# Shaping a nanobody against a DUF3037 protein

The starting design is a 121-residue nanobody with no well-defined position on its target, a DUF3037 domain-containing protein from Burkholderiales. All structures and binding effects here are computed, and none has been measured in an experiment.

Target sequence: MTALPESSLRYDYAIVRVVPRVERGEFMNVGVIVLCGPANFLACSFEYNRDRLRALDPQLDMDMLDNSLNAFRSACVKGDNSNSRSLRNVFDFLVATRSAVLQVSPVHSGFSRQIDTVVESLMARFVRLP

Starting nanobody: QVQLVESGGGLVQAGGSLRLSCAASGFTSSFRETWWYRQAPGKEREWVAAINSGGSSTWYADSVKGRFTISRDNAKNTVYLQMNSLKPEDTAVYYCNVVEFIPRRANREYWGQGTQVTVSA

Structure prediction before any mutation:
Amino acid sequence: MTALPESSLRYDYAIVRVVPRVERGEFMNVGVIVLCGPANFLACSFEYNRDRLRALDPQLDMDMLDNSLNAFRSACVKGDNSNSRSLRNVFDFLVATRSAVLQVSPVHSGFSRQIDTVVESLMARFVRLP
Amino acid sequence: QVQLVESGGGLVQAGGSLRLSCAASGFTSSFRETWWYRQAPGKEREWVAAINSGGSSTWYADSVKGRFTISRDNAKNTVYLQMNSLKPEDTAVYYCNVVEFIPRRANREYWGQGTQVTVSA
Repeated sequence: MTALPESSLRYDYAIVRVVPRVERGEFMNVGVIVLCGPANFLACSFEYNRDRLRALDPQLDMDMLDNSLNAFRSACVKGDNSNSRSLRNVFDFLVATRSAVLQVSPVHSGFSRQIDTVVESLMARFVRLP
Repeated sequence: QVQLVESGGGLVQAGGSLRLSCAASGFTSSFRETWWYRQAPGKEREWVAAINSGGSSTWYADSVKGRFTISRDNAKNTVYLQMNSLKPEDTAVYYCNVVEFIPRRANREYWGQGTQVTVSA
């Protein structure tokens, strides 16, 4: 059993957004990506409701969305995590995502004593409906 | 020790249904994503479906959308793949793949041994 560090560690995060029509500036938050170099931690999580997305834009290409999110998840999950620089490279690549339906928010920072709780905390705050 | 135990495969006629299970034990973190893959004879392994850690989001390959449903029961630590309207081209060995995110360690990837699904014409 490996204990997590008790001291606060700085993490970077961004919010993954579905943007059906860039010119309209409307979007829905659908996930988060979190990097904590000191903890050698890179993770993402997604959650969205297809009915809400269809309400936002009835013509949204759900297959393109699904494929884009799967590619994002695959790169995050299976990217090189052998050291903190490799994780930073994967994070930087993913947060620069600009596709037909996906954009990523600006990068923000926070602090946590338990990094393994951060993804769910951000999901609850920014992605899930209250 | 981490273990993934797949079950539910078998022989079924076209149009039939099967439910695959992937029972997981021995994990140290609850933040895990589960993916189903399949591999037909002479073909490369291909992705079929995925489910996030909480079970609220699911993804499917185009070839199975509308016919397959992935779900999870966190109380039983088990992920299911419900396969309906099966076709002969669904014949393959189906594999459960779990990725575990653990701070201060490389992401851990685990594969089950596979379960055979055979769909007869």

Residues are numbered sequentially along each chain, without an antibody numbering scheme. Each candidate is built from and compared with the reference, the best design so far. CDR1, CDR2 and CDR3 are the binder's variable loops.

## Across the binder's loops

Were the binder to carry F31D+W59Y, how would it fare against the target?

Result: Likely worse than the reference. CDR1 trades a hydrophobic ring for an acid, and CDR2 gets a smaller aromatic. Neither design can be placed reliably on the target, so contacts cannot explain the drop. The starting design remains the reference.

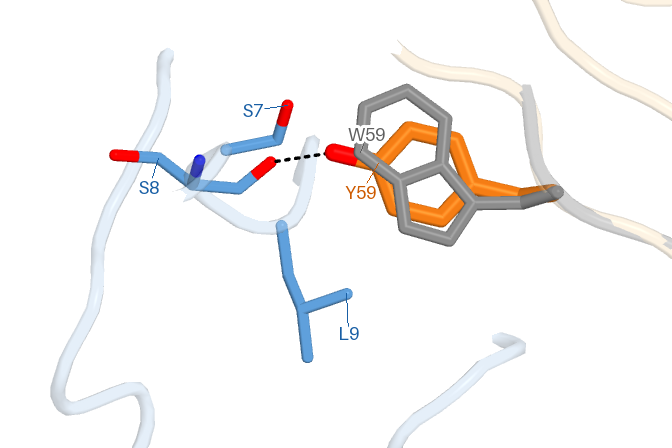
W59Y near target Ser7, Ser8 and Leu9, with the old binder laid onto the new pose (old side chain gray, new orange, target blue). Each close-up shows one of several predicted models, with close polar atoms joined by dashes; the text counts only contacts that most of the models share.

Is it true that N107V would leave binding unaffected?

Result: No, predicted binding drops. A polar amide in CDR3 becomes a branched hydrophobic group. The binder still has no settled position, leaving the cause unclear, and Asn107 stays.

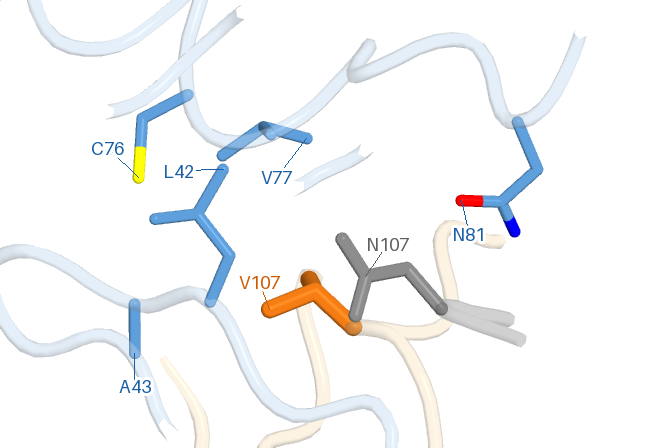
N107V with target Leu42, Ala43, Cys76, Val77 and Asn81.

Would G54R+S56K tighten or loosen the grip on the target?

Result: Tighten it greatly, by prediction. The binder now adopts a defined pose. In CDR2, Arg54 forms a salt bridge with Glu47 on a target strand, and Lys56 rests against the same glutamate. Arg54 also lies against target Arg128 despite their like charges. Positive charge around Glu47 plausibly anchors the loop, though neither substitution can be credited alone. This candidate becomes the reference.

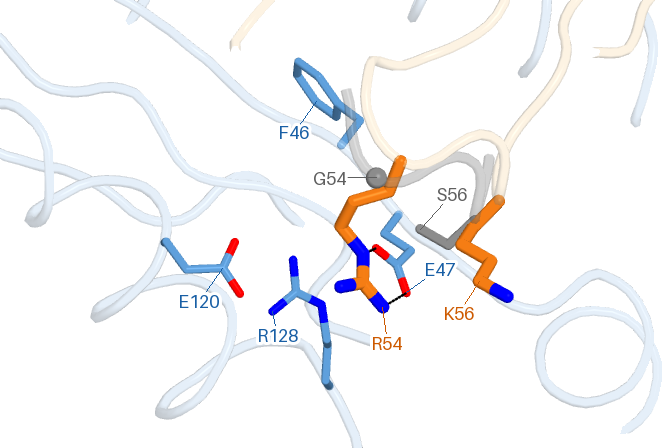
G54R+S56K with target Phe46, Glu47, Glu120 and Arg128.

Does I51T+N52H+R54E improve complementarity at the interface?

Result: No, modelled binding worsens. Binder Ile51 had grazed target Arg73, Asn52 had hydrogen-bonded to the backbone of target Phe46, and Arg54 had paired with target Glu47. None of their replacements holds a steady contact. The pose shifts, and binder Trp35 and Lys56 lose contacts too. An acid facing Glu47 is a plausible contributor. The reference stands.

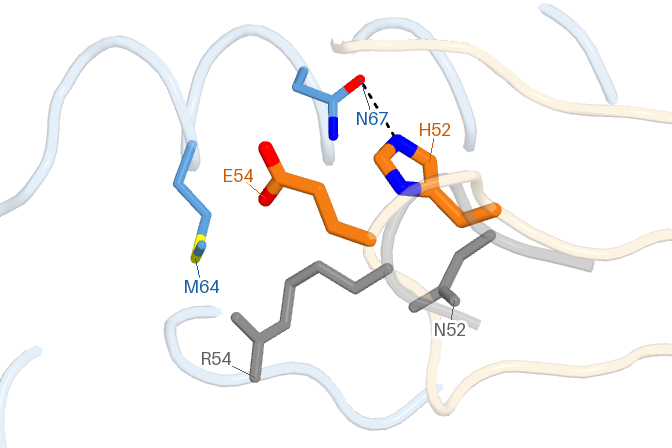
N52H+R54E near target Met64 and Asn67, with the old binder laid onto the new pose.

How would a binder carrying S57I+P103R+N107I compare with the reference?

Result: Likely far worse, so it is set aside. In the reference, binder Ser57 brushes target residues 46 to 48, and Pro103 sits against target Phe41 and Asp116. Binder Asn107 hydrogen-bonds to the target backbone at Leu42 and Val77, which an isoleucine side chain cannot do. The candidate has no reliable pose, and the blame cannot be divided among its substitutions.

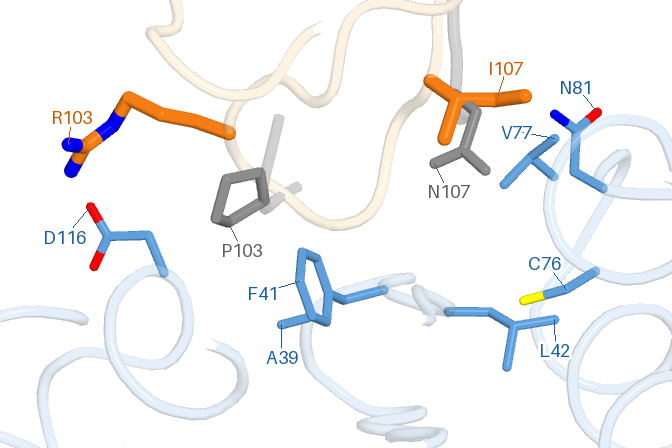
P103R+N107I laid onto the reference pose, near target Phe41, Leu42, Val77 and Asp116.

Would binding be unaffected by S57Y+T58I?

Result: No, it is expected to fall sharply. Binder Ser57 lies lightly against the target around Glu47, while Thr58 uses its backbone to hydrogen-bond with target Arg50. With both enlarged, the defined pose disappears, perhaps because this stretch of CDR2 has little room for a ring at position 57. Neither substitution is kept.

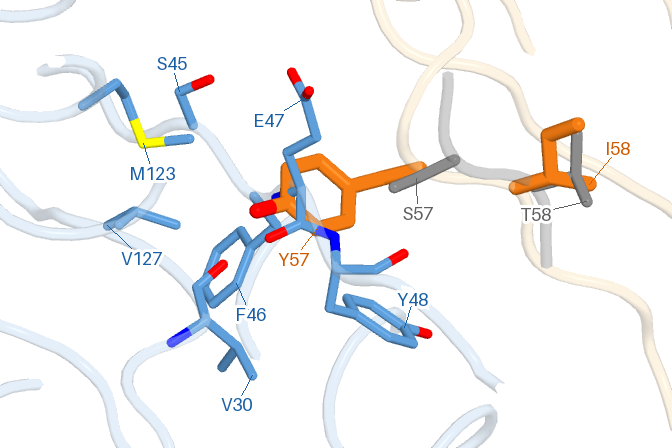
S57Y+T58I laid onto the reference pose, near target Ser45, Phe46, Glu47 and Tyr48.

## CDR1 and its neighbouring loops

Would F31I strengthen or weaken the binder's hold?

Result: Strengthen it, by a large predicted margin. Binder Phe31 touched target Ala43 and Val119, whereas Ile31 touches only Val119. Elsewhere, binder Asn52 gains a hydrogen bond to target Glu47, Arg54 settles against that glutamate, and the backbone of binder Tyr60 bonds to target Asp66. Binder Trp35, Tyr37 and Asn97 let go of target Lys78. The smaller side chain may allow CDR2 to seat better. Ile31 joins the reference.

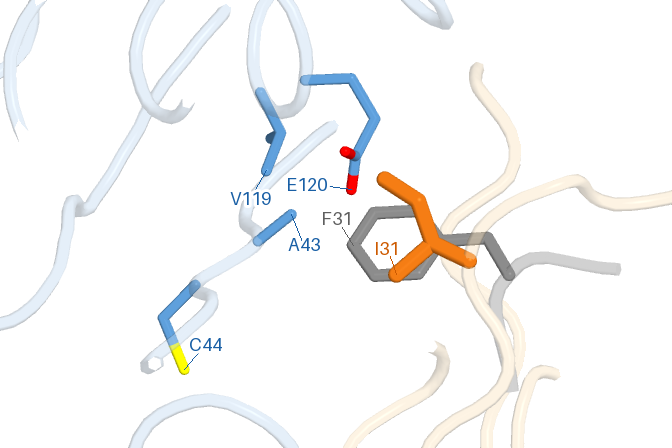
F31I with target Ala43, Cys44, Val119 and Glu120.

Does I51V+S57P+R108K make the surfaces fit better?

Result: No, computed binding worsens greatly. Binder Arg108 hydrogen-bonds to the target backbone at Leu42, Cys76, Val77 and Gly79, and to target Asn81. Lysine keeps the charge but holds none of these, probably because it lacks arginine's broad fan of hydrogen-bond donors. Binder Pro57 also loses serine's bond to the backbone of target Tyr48, and nearby Trp59 and Tyr60 lose contacts. Position 51 has no steady contact either way. The reference is unchanged.

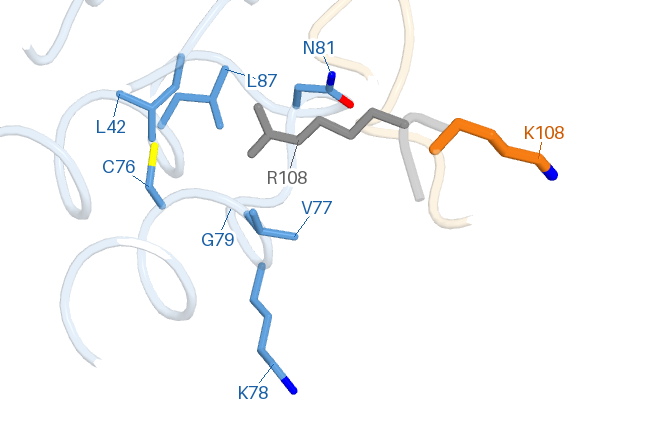
R108K with target Leu42, Cys76, Val77, Gly79 and Asn81.

Were the binder to carry R54G+E109S, how would it fare?

Result: Likely far worse than the reference, which stays. The substitutions remove salt bridges from separate loops: binder Arg54 to target Glu47, and binder Glu109 to target Lys78. The pose becomes uncertain, suggesting that one or both pairs help orient the nanobody.

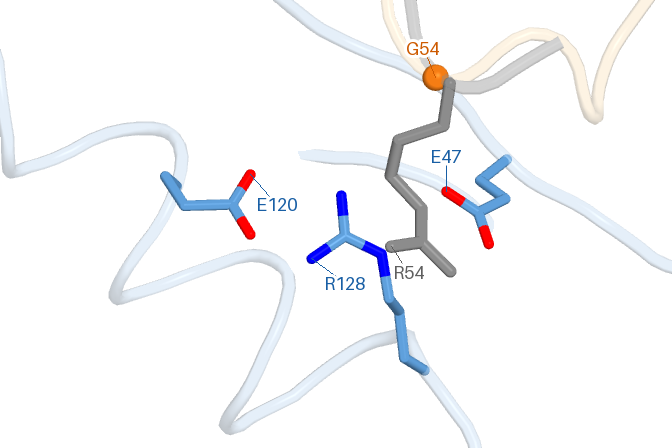
R54G with target Glu47, Glu120 and Arg128.

Is it true that S30G+E33D+W35N would make no difference to binding?

Result: No, predicted binding rises. The shorter Asp33 keeps the binder's salt bridge to Arg73 on a target helix, and Asn35 hydrogen-bonds to that arginine where tryptophan only leaned on it. Binder Gly30 gives up a faint contact with target Asp116, and binder Trp59 no longer touches Arg73. More polar surroundings may suit the arginine, although no substitution is isolated. All three enter the reference.

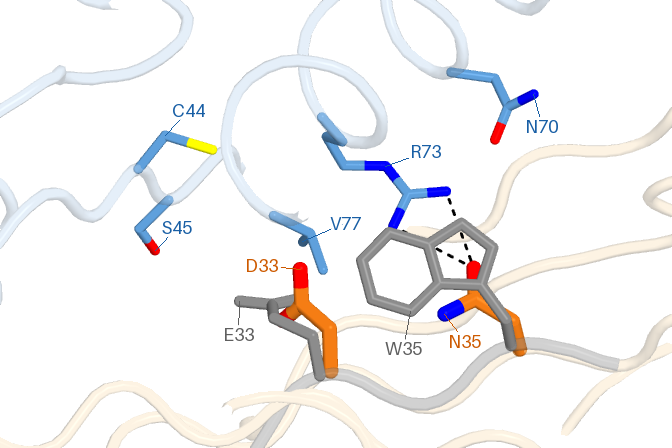
E33D+W35N with target Asn70, Arg73 and Val77.

## Charged side chains along the interface

Would R54K+R104G+R108E tighten or loosen the grip?

Result: Loosen it severely, according to the prediction. No dependable pose remains. Binder Arg54 had engaged target Glu47, and Arg104 had bonded backbone to backbone with target Ala39. The harshest change chemically is at binder position 108, where an acid replaces a donor to the target's backbone oxygens, though its share of the loss is unknown. The arginines stay.

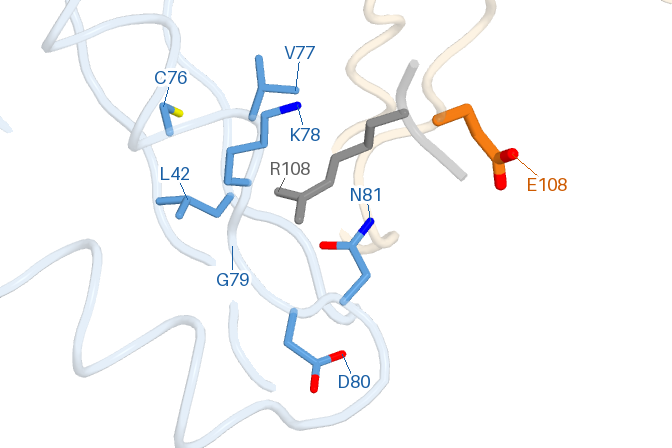
R108E laid onto the reference pose, near target Leu42, Cys76, Val77, Gly79 and Asn81.

Does R105V improve complementarity with the target?

Result: No, predicted binding is about the same. Binder residue 105 hydrogen-bonds to target Asn81 through its backbone, and valine does this just as arginine did. The side chain appears to matter little. With no clear gain, the reference keeps Arg105.

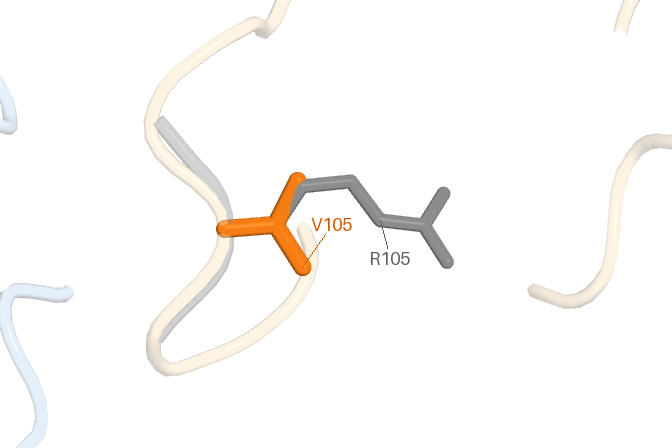
R105V, with no target residue close enough to be drawn.

How would the binder fare with A50V+R54K?

Result: Likely worse than the reference. Binder Val50 makes fuller contact with target Arg73 than alanine did, but Lys54 pairs with target Glu120 in place of Glu47. The hydrogen bonds from binder Asn52 to Glu47 and binder Tyr60 to target Asp66 also vanish. Positive charge alone may be insufficient at position 54, though Val50 could contribute to the loss. Neither is carried forward.

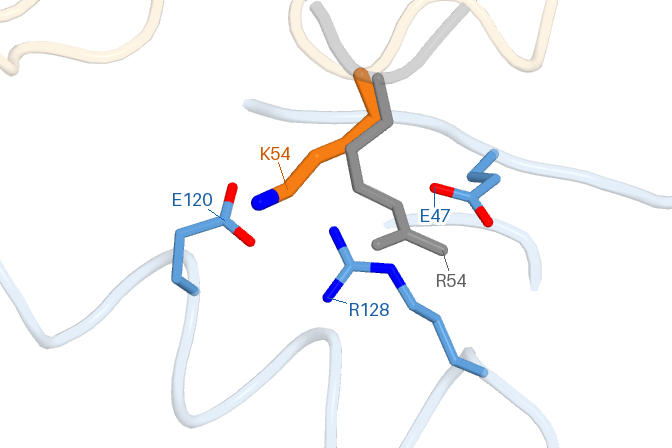
R54K with target Glu47, Glu120 and Arg128.

Is it true that D33L would leave binding as it is?

Result: No, modelled binding drops steeply. Leucine resembles aspartate in shape but cannot form its salt bridge with target Arg73, and the binder loses its defined position. This lone substitution shows that position 33 matters in the predictions, most plausibly through its charge. Asp33 is retained.

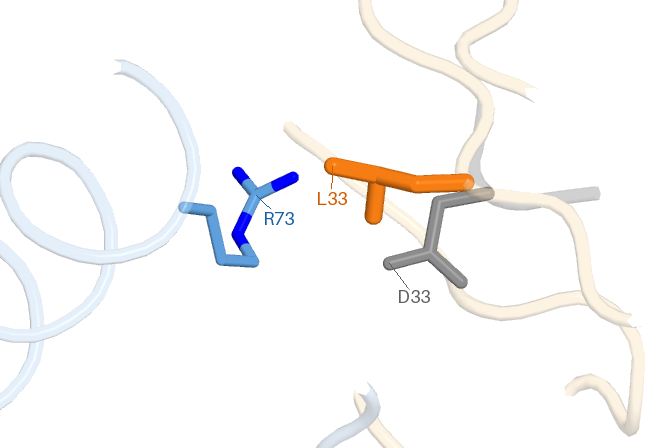
D33L laid onto the reference pose, beside target Arg73.

## CDR3 and the rest of the binding face

Would K56N+F101L+R108F firm up or relax the hold on the target?

Result: Relax it, with a large predicted loss. Binder Phe101 spans target strand residues 41 to 44 and helix residues Cys76 and Val77, while leucine reaches only Ala43. Binder Phe108 keeps none of arginine's hydrogen bonds. Binder Asn56 does bond to target Glu47, but Asn52 stops doing so. The CDR3 losses seem the likelier cause, and the reference stands.

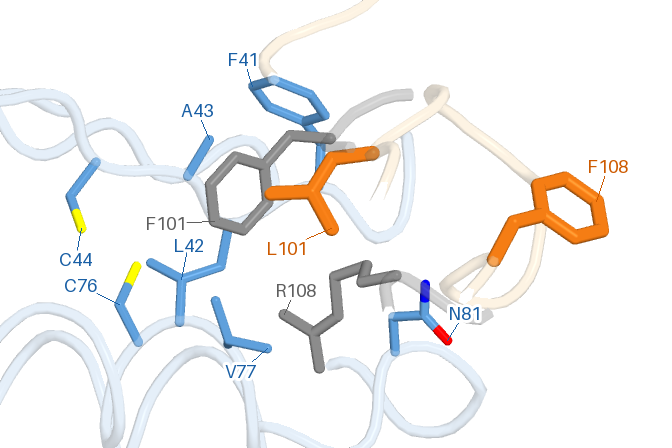
F101L+R108F with target Phe41, Ala43, Cys76, Val77 and Asn81.

Does N35Y+T58W+R104I give a better match to the target?

Result: No, binding is expected to worsen. Binder positions 58 and 104 keep their backbone bonds to target Arg50 and Ala39. Binder Tyr35, however, rests on target Arg73 without asparagine's hydrogen bond, and binder Asp33 loses its salt bridge. Binder Trp59 also releases target Phe46 and Tyr48. New packing by binder Trp47 and Ser57 apparently fails to compensate, and the candidate is dropped.

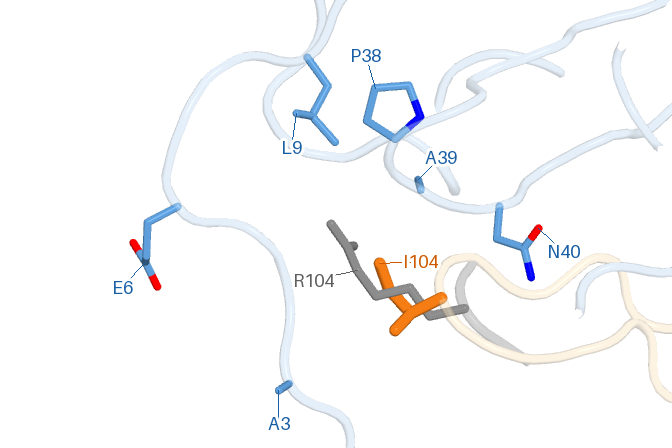
R104I with target Pro38, Ala39 and Asn40.

Were the binder to carry F101M+A106L+E109Y, how would it compare?

Result: Likely far worse than the reference. Binder Met101 reaches only target Ala43 and Val77, part of the patch that the ring covered. Binder Leu106 touches target Ser82 but loses the backbone bond to Asn81. Binder Tyr109 exchanges the salt bridge with target Lys78 for a bond to the Val77 backbone. CDR2 contacts rearrange too, so the cause may be spread out. None of these substitutions is kept.

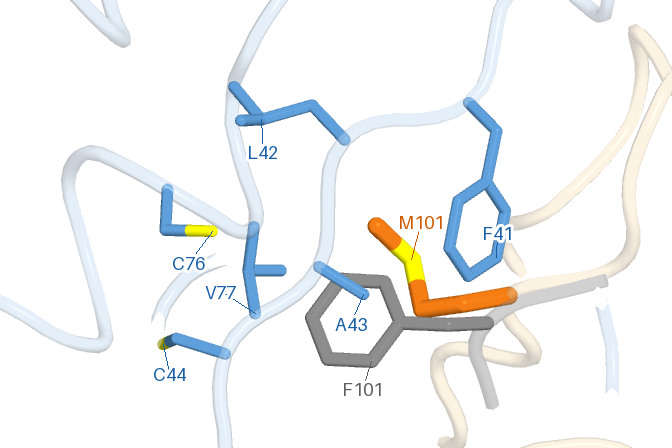
F101M with target Phe41, Leu42, Ala43, Cys44, Cys76 and Val77.

Would D33T+A106G leave binding unaffected?

Result: No, computed binding falls greatly, and the pose is no longer defined. Threonine is polar but lacks the charge to pair with target Arg73, echoing D33L. Glycine may also make CDR3 more flexible where the Ala106 backbone bonded to target Asn81. The reference stays.

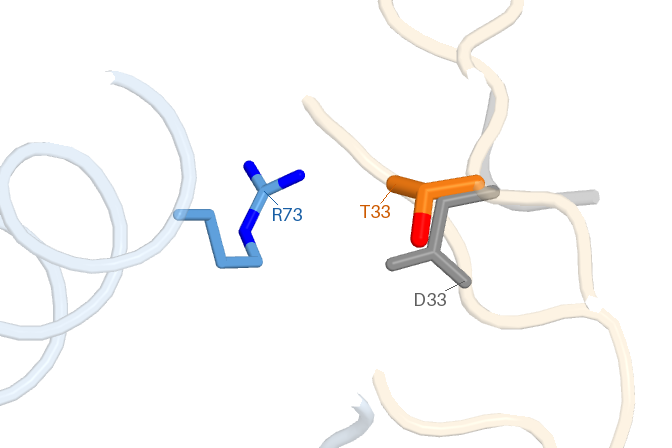
D33T laid onto the reference pose, beside target Arg73.

## The whole interface

The best design carries S30G+F31I+E33D+W35N+G54R+S56K. It has a confidently modelled interface and is predicted to bind far better than the start.

Final sequence: QVQLVESGGGLVQAGGSLRLSCAASGFTSGIRDTNWYRQAPGKEREWVAAINSRGKSTWYADSVKGRFTISRDNAKNTVYLQMNSLKPEDTAVYYCNVVEFIPRRANREYWGQGTQVTVSA

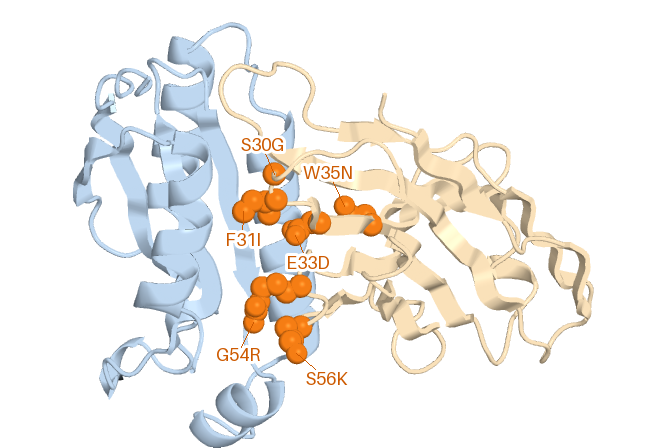
The final complex, with the target pale blue, the binder pale orange and side chains that differ from the start as orange spheres.

The predictions favor a binder that answers the target's exposed charges. Target Arg73 is best met by an acid at binder position 33, with a small hydrogen-bonding neighbour such as Asn35. Target Glu47 is best met by binder Arg54 and Lys56, supported by Asn52. Binder Glu109 pairs with target Lys78, and framework Lys65, never varied, pairs with target Asp63 and Asp66.

For packing, they favor isoleucine over phenylalanine at binder position 31, against target Val119, and the ring of binder Phe101 between the target's strand and helix. Binder Trp59 covers target Phe46, Tyr48 and Leu69. The target's backbone takes hydrogen bonds from the binder's small Ser57 and long Arg108, while binder position 105 tolerates valine.

The clearest thing to avoid is removing the acid at binder position 33. Replacing Arg54, Arg108, Phe101 or Glu109, or putting bulk or proline at position 57, also goes with weaker predicted binding, although those changes always come alongside other substitutions.